# Reading the interface of a minibinder against uracil-DNA glycosylase

Target, uracil-DNA glycosylase from an Actinomycetes bacterium: MIENPWLTFSPREGEPKVHPTDLPFFQGFNKGMGARKGSDKKNYLLAEHLEPHPYLGNPKADVLVLMANPGVNEKEKNPKFRMNASKLEQNRTNLIHEDLESFRSRIDSPNKPEMESAWFKPRVRELVVETSVERVTRGLFLVNFHAYHSRSWHPIPFTFPTQHYSFNLVSEAVKRDALIIMSRNMLGWFTAVPDLFDHKNRVEFLSTRSVYLTEGNLGKNAFKKILERL

Starting minibinder, 75 residues: MTPAFKELLKLIKEALKEYKEALKKSGGKLTEEANNAMKKVFIIYRDYRHLLTEEEIEENIKIQNKILEEIRKRR

Co-folded model of the target and the binder:
């Protein structure tokens, strides 16, 4: 078992929202990216003002979704953006696996465009309809390949020290025979967790841009298996 | 483009074509044949990555992801 590095994550006000062991790699990546020509580089910079989001949900869940990295919505593009106290506490309890309130609030919140739930809620809608908010909250674990936000996904040619904890969580899921749904960055995930290659309960989304957990995007057989495990 | 990167891309694209054909045979299911093709992609990358610059590693990953997106769109 690898110790959870997020247990000691406590940035002071004004400090980057980056784990201290990751910070040199984070800064090196952004420096290299910032030195490139073109307007597209702004989309790939990692946002130091946004709380790290390496995963969401129950680390012992029977269904996992492997993802690339967290995005940036319109409000978050403002470098002065701050989570309110309630959201910050939910982020903390999610990082350390203390409760599932961060996940529940994304599923069970009002359908308003300015809320984080506007992205997440439609993607789990069919699962919630077929089961419940409670069963989806307990039964699903979403894992980002790395914790740091960017406007667009860009591969990184190194491993952040904190990624090893996330890779261990996925390796443990393989050992317990969880159903694992792969999306983008399959090469990175296979490199990090080679046991995924022969994992019998590995599934791929039919659409590469979408993590919609629907029968249409997973196929009837995979969707049924997911429902049985929730 | 360096010779190592050019050769890597050639081999990766051949393996991804095998992956595409295996998925066509199975109607989209991840069969042993499809999985074996994906293992080739990883093995080729593993064998070549020490010859690549960081920028070439990034570009390879982007190219693979784009090809996989195209394979899935046409299913």

The target site combines a helical patch (Met186, Leu187, Phe190, Thr191, Phe197, Asp198), a strand carrying Arg202 and Glu204, and a loop around Pro155 and Pro157. The binder covers it mainly with helices 2 and 3.

All structures and effects here are computed, and none is experimentally confirmed. Each variant is built on and compared with the reference, the best design so far, which is initially the starting sequence.

## The helical patch and the proline loop

F42T+I61M seems to leave predicted affinity intact and is not kept. On helix 2, Thr42 retains the phenylalanine's contact with target Phe197 but trades Phe190 and Thr191 for Leu187. On helix 3, Met61 keeps target Pro155 and loses Trp153. An aromatic ring at 42 looks dispensable, at least in this pairing.

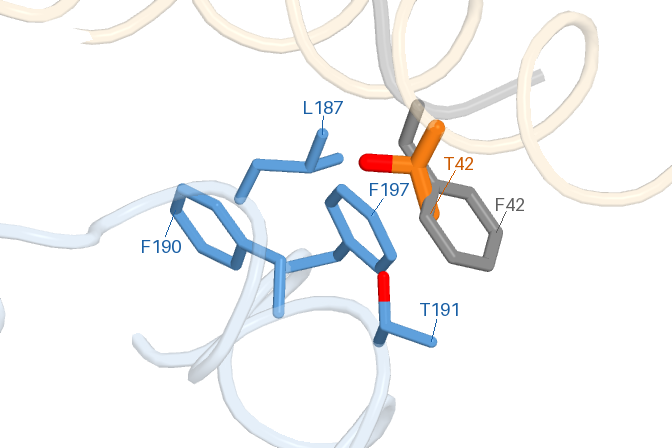
F42T beside target Leu187, Phe190, Thr191 and Phe197, with the old side chain gray, the new one orange and target residues blue. Only one of the repeated predictions is pictured each time, with dashes for its possible hydrogen bonds; the text counts only contacts that most of the models share.

For E54L+L68K, the predicted verdict is an impaired binder. Binder Leu54 adds target Phe29, Gly32 and Met33 to the glutamate's Pro157 contact, while position 68 goes from grazing target Met186 to grazing Leu187. The pose shifts, and binder Tyr19 loses its hydrogen bond to target Glu204. Placing a charge beside those nonpolar residues may contribute.

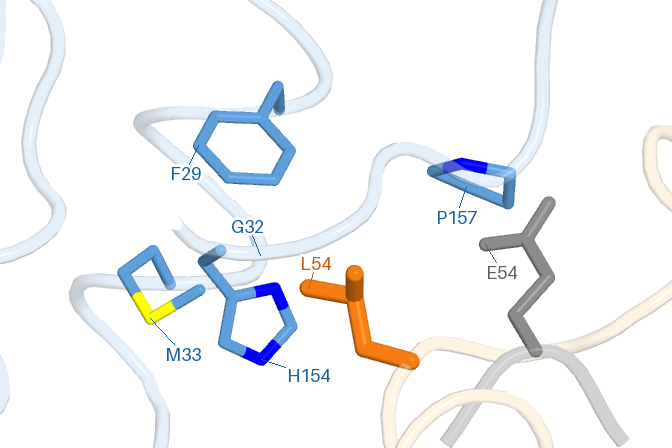
E54L with target Phe29, Gly32, Met33 and Pro157.

With K39R+E58Q in place, the binder is predicted to fall far below the reference. Binder Lys39 and Glu58 normally form salt bridges with target Asp198 and Arg36, respectively. The variant cannot be placed reliably, so there are no new contacts to show which change is responsible.

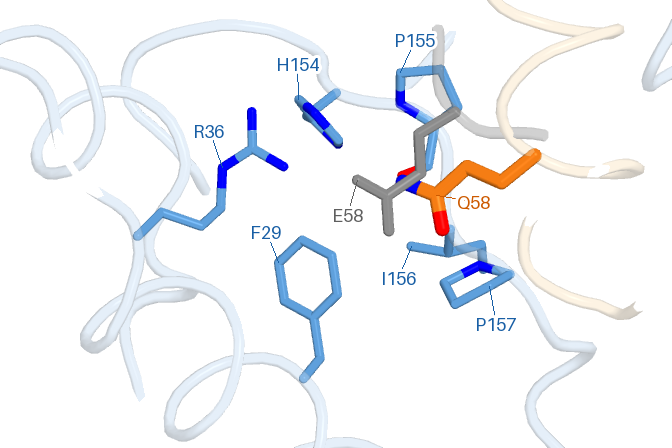
E58Q with target Arg36, His154, Pro155 and Pro157.

Applied to the reference, K39F+R49Q strongly disfavors modelled binding. Phenylalanine cannot reproduce the lysine's salt bridge to target Asp198, whereas binder Arg49 only brushes target Thr191 to begin with. That casts suspicion on position 39, but the variant's placement is again too uncertain to interpret.

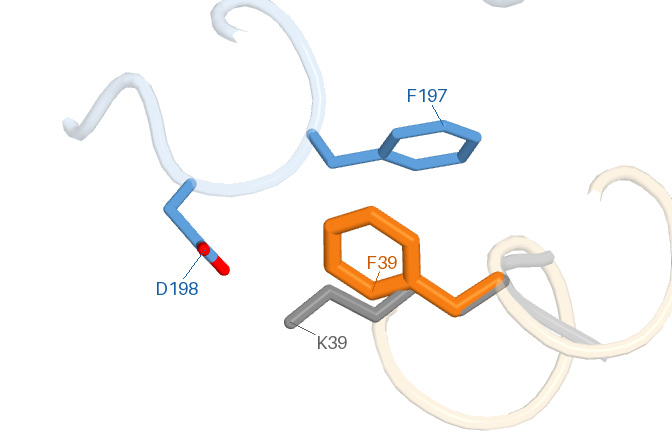
K39F laid onto the reference pose, beside target Phe197 and Asp198.

M38Q+N60L is likely on par with the reference in predicted binding, so the reference stays. Binder Met38 packs against target Met186 and Phe190; Gln38 instead hydrogen-bonds to target Glu204, which loses its bond to binder Tyr19. Position 60 gives up a marginal contact with target Leu187. Gains and losses may roughly cancel.

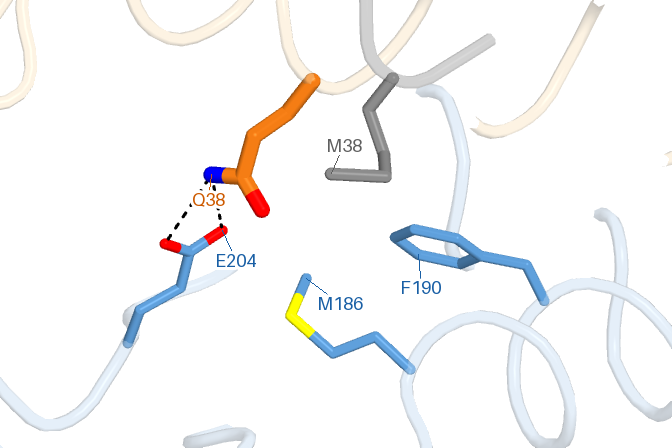
M38Q with target Met186, Phe190 and Glu204.

## Helix 3 and its neighbors on helix 2

The computed call on E55M+L68F is neutral, and neither change is retained. Binder Met55 rests against target Arg36, which the glutamate hardly reaches, while Phe68 loses the leucine's faint contact with target Met186. The salt bridge from binder Glu69 to target Arg184 also disappears without an evident net cost.

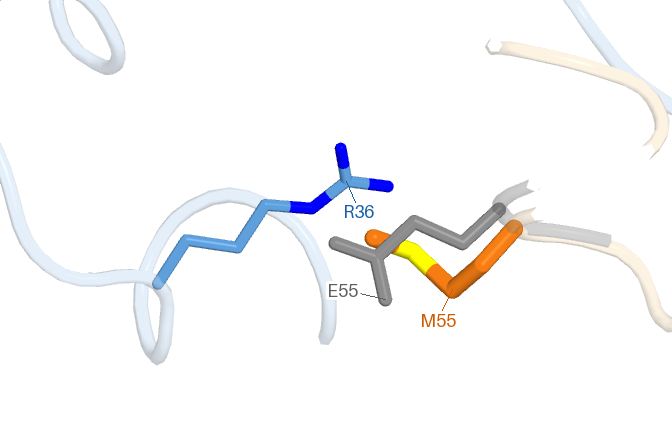
E55M beside target Arg36.

Y45N+L68E seems to diminish predicted affinity. Binder Asn45 still meets target Leu187, and Glu68 grazes target Met186 as the leucine does, so the direct contacts explain little. Both charged replacements at 68 come with poorer results, which suggests a preference for nonpolar chemistry, though neither is tested alone.

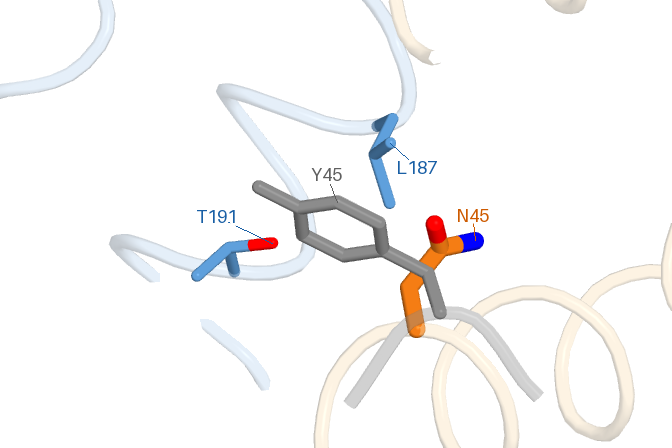
Y45N with target Leu187 and Thr191.

The prediction for T31S+E58R is a severely impaired binder. Binder loop position 31 has no lasting target contact either way. Arg58 stays against target His154, Pro155 and Pro157 but lacks the glutamate's hydrogen bond to His154 and salt bridge to Arg36. Binder Lys62 now also lies near target Arg36, making crowded positive charge a plausible cause.

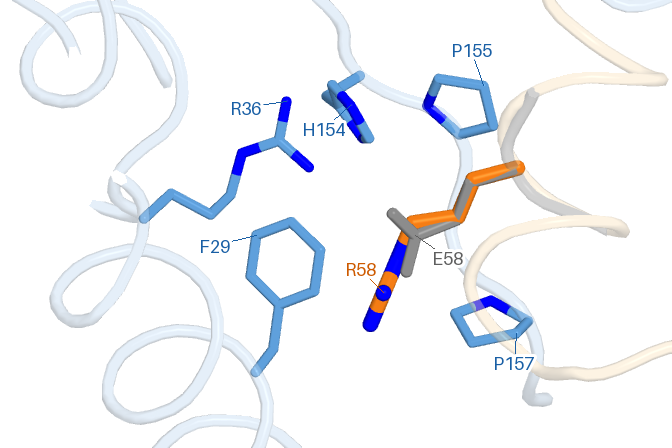
E58R with target Arg36, His154, Pro155 and Pro157.

Carrying F42I+E69R, the binder is expected to underperform the reference by a wide margin. Its Ile42 holds target Phe190 and Phe197 but loses Thr191. Its Glu69 normally pairs with target Arg184 and touches Thr208, whereas Arg69 finds no stable partner. Since an earlier variant loses that bridge harmlessly, charge repulsion is a likelier explanation than the missing bridge alone.

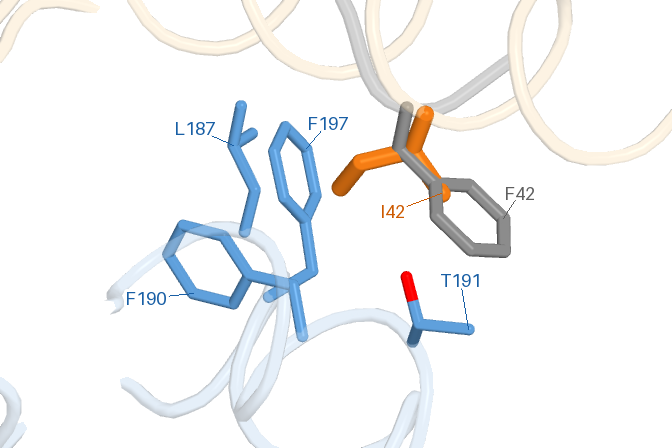
F42I with target Leu187, Phe190, Thr191 and Phe197.

Y45R+R72V heavily disfavors predicted binding and yields no trustworthy placement. In the reference, binder Tyr45 lies against target Leu187, while Arg72 bridges to target Glu204 and hydrogen-bonds to the Ser183 backbone. A valine side chain can make neither polar interaction, although the new charge at 45 could also matter.

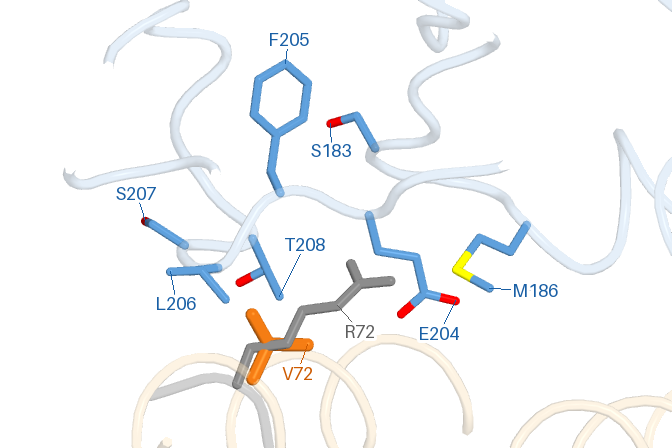
R72V laid onto the reference pose, near target Ser183, Glu204 and Thr208.

F42L+E54Y is likely a poorer binder than the reference, as modelled. Leu42 keeps target Phe190 and Phe197 but drops Thr191, and Tyr54 reaches beyond target Pro157 to Phe29, Gly32 and Arg36. As in the Leu54 variant, the binder moves and its Tyr19 releases target Glu204. Extra contact at 54 again brings no net benefit.

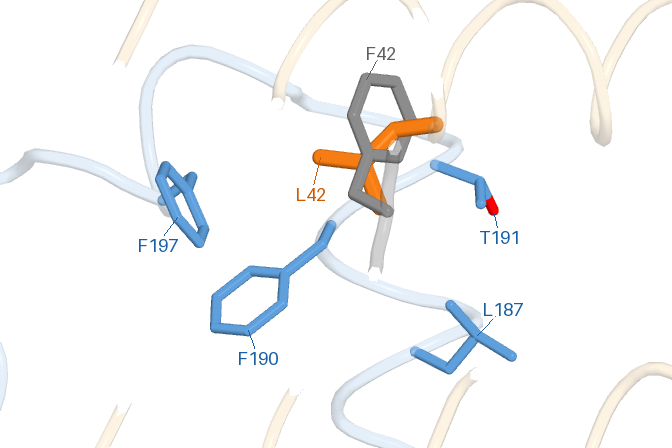
F42L with target Leu187, Phe190, Thr191 and Phe197.

For M38T+E58Y, the computed call is very unfavorable. Threonine shortens the side chain that reaches target Met186 and Phe190, and tyrosine puts a bulky neutral ring in place of the acid paired with target Arg36. Either could hurt, but no dependable pose is available to decide.

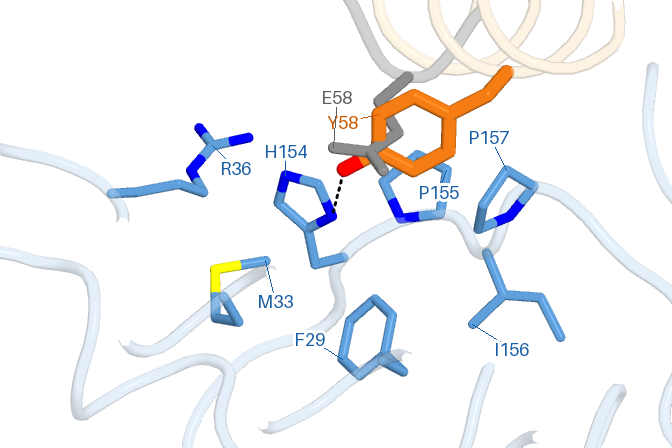
E58Y with target Phe29, Arg36, His154 and Pro157.

I61L+E69K seems to cut predicted affinity sharply. Binder Leu61 keeps target Pro155 and loses Trp153, just as the tolerated Met61 does. Lys69 loses the glutamate's contacts with target Arg184 and Thr208. This echoes Arg69 and supports the inference that positive charge is unwelcome at 69.

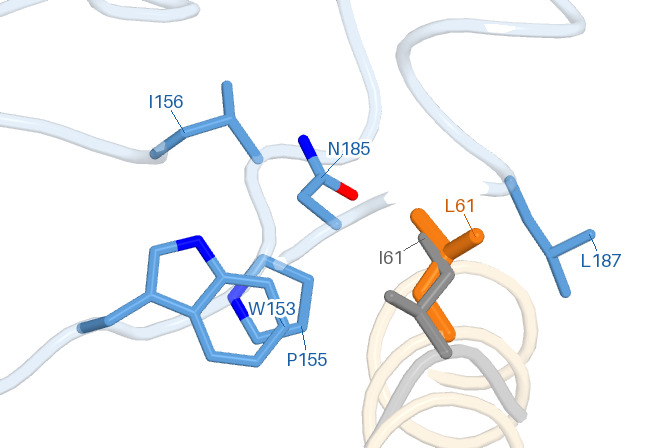
I61L with target Trp153, Pro155 and Leu187.

The modelled verdict on K62Y+K73W is a much weaker binder. Tyr62 retains target Pro155 but loses His154. Trp73 removes a positive charge near target Arg209, yet makes no persistent contact itself. Binder Asn65 and Glu69 also lose packing against target Arg184 and Thr208, respectively. These modest differences do not readily explain so large a drop.

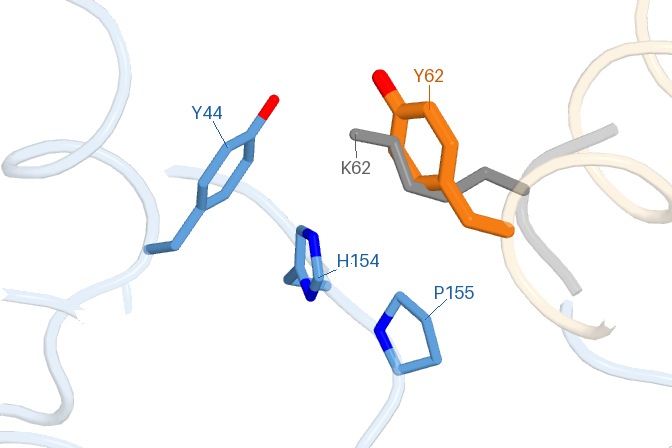
K62Y with target Tyr44, His154 and Pro155.

## Around target Leu187 and Pro155

With I61E+Q64A in place, the binder is predicted to outbind the reference, which is still the starting design. Glu61 keeps target Pro155 and exchanges Trp153 for Leu187, while Ala64 maintains the glutamine's Leu187 contact with less bulk.

The pose shifts: binder Asn35 and Met38 gain packing against target Phe197, while binder Tyr19 and Leu30 let go of target Glu204. Alanine may allow helix 3 to settle closer. Similar exchanges accompany the poorer variants at 54, so movement alone does not explain the gain. Both changes carry forward in the new reference.

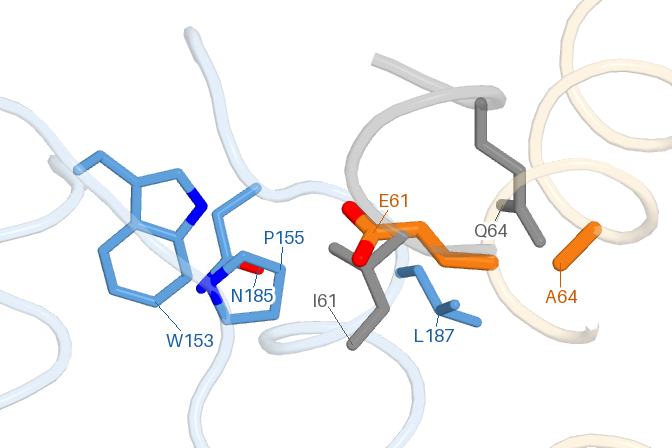
I61E+Q64A with target Trp153, Pro155, Asn185 and Leu187.

Applied to this reference, R49K+A64Q strongly disfavors computed binding. In the reference's new pose, binder Arg49 hydrogen-bonds to target Thr159 and the Phe158 backbone; lysine, lacking the broad guanidinium group, holds no steady contact. Gln64 still touches target Leu187, but the binder shifts and its Asn35 and Met38 lose their packing on target Phe197. The lost bonds, the restored bulk or both may be responsible.

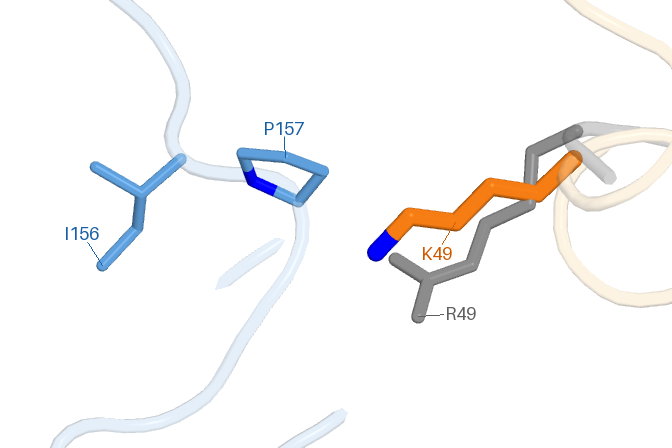
R49K near target Ile156 and Pro157, with the old binder laid onto the new pose.

R46M+E58K is likely a far poorer binder than the reference, by prediction. Met46 touches target Thr191 as the arginine does. Lys58 exchanges the salt bridge to target Arg36 for packing against His154. Binder Glu55 picks up a bridge to Arg36 while binder Glu54 loses one. As with Arg58, positive charge near the target's arginine is a reasonable suspect.

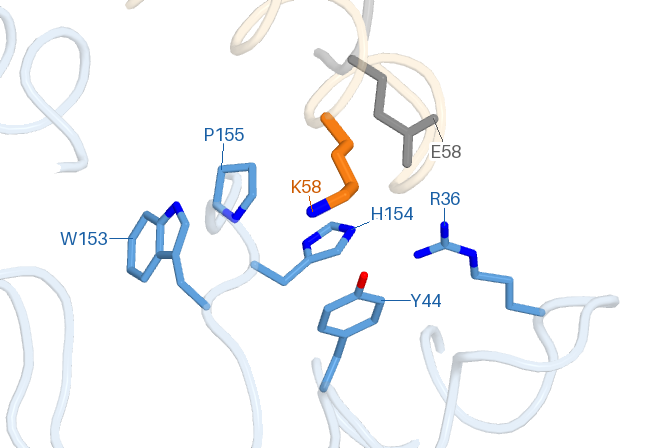
E58K with target Arg36, His154 and Pro155.

The computed call on F42L+E58M is favorable, and it becomes the reference. Binder Leu42 keeps target Phe190 and Phe197 and swaps Leu187 for Pro194. Met58 gives up the bridge to target Arg36 and lies against Pro155, whose ring plausibly suits a flexible nonpolar chain. Binder Arg75 also gains a salt bridge to target Glu204. F42L appears in an earlier, poorer variant with a different partner and background, so neither change can take sole credit.

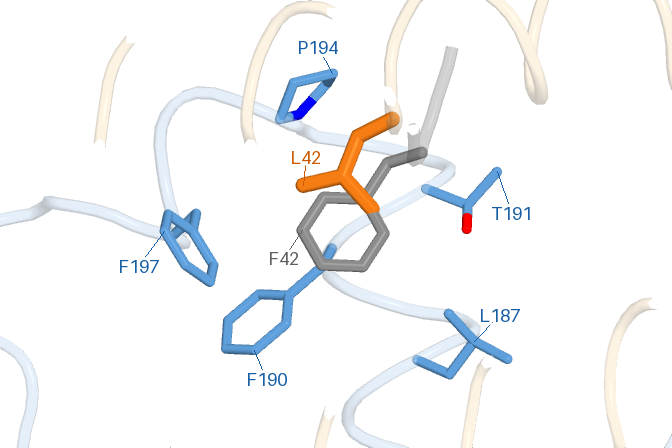
F42L with target Leu187, Phe190, Pro194 and Phe197.

## The interface as a whole

The best design carries F42L+E58M+I61E+Q64A. Its interface is confidently modelled, and it is predicted to bind far better than the start.

Its sequence: MTPAFKELLKLIKEALKEYKEALKKSGGKLTEEANNAMKKVLIIYRDYRHLLTEEEIMENEKIANKILEEIRKRR

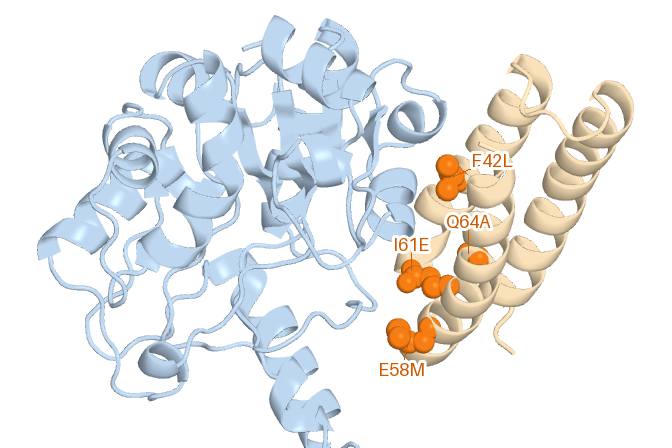
The final complex, with the target pale blue, the binder pale orange and side chains that differ from the start as orange spheres.

The predictions favor nonpolar coverage of the target's helical patch. Binder Met38, Leu42 and Ile71 meet target Phe197, and binder Leu68 covers target Met186, Leu187 and Phe190. Position 42 need not be aromatic. Beside target Leu187, the favored pair is Glu61 with a small Ala64, while flexible Met58 suits target Pro155 in this background.

Around that core, they favor basic binder residues with specific partners: Lys39 with target Asp195 and Asp198, Arg72 and Arg75 with target Glu204, and Arg49 with the target backbone at Ile156 and Phe158.

They argue against positive charge at binder positions 58 and 69, either charge at 68, large replacements for Glu54, and giving up Lys39, Arg49 or Arg72. Because every variant pairs two changes, these preferences for single positions remain inferences.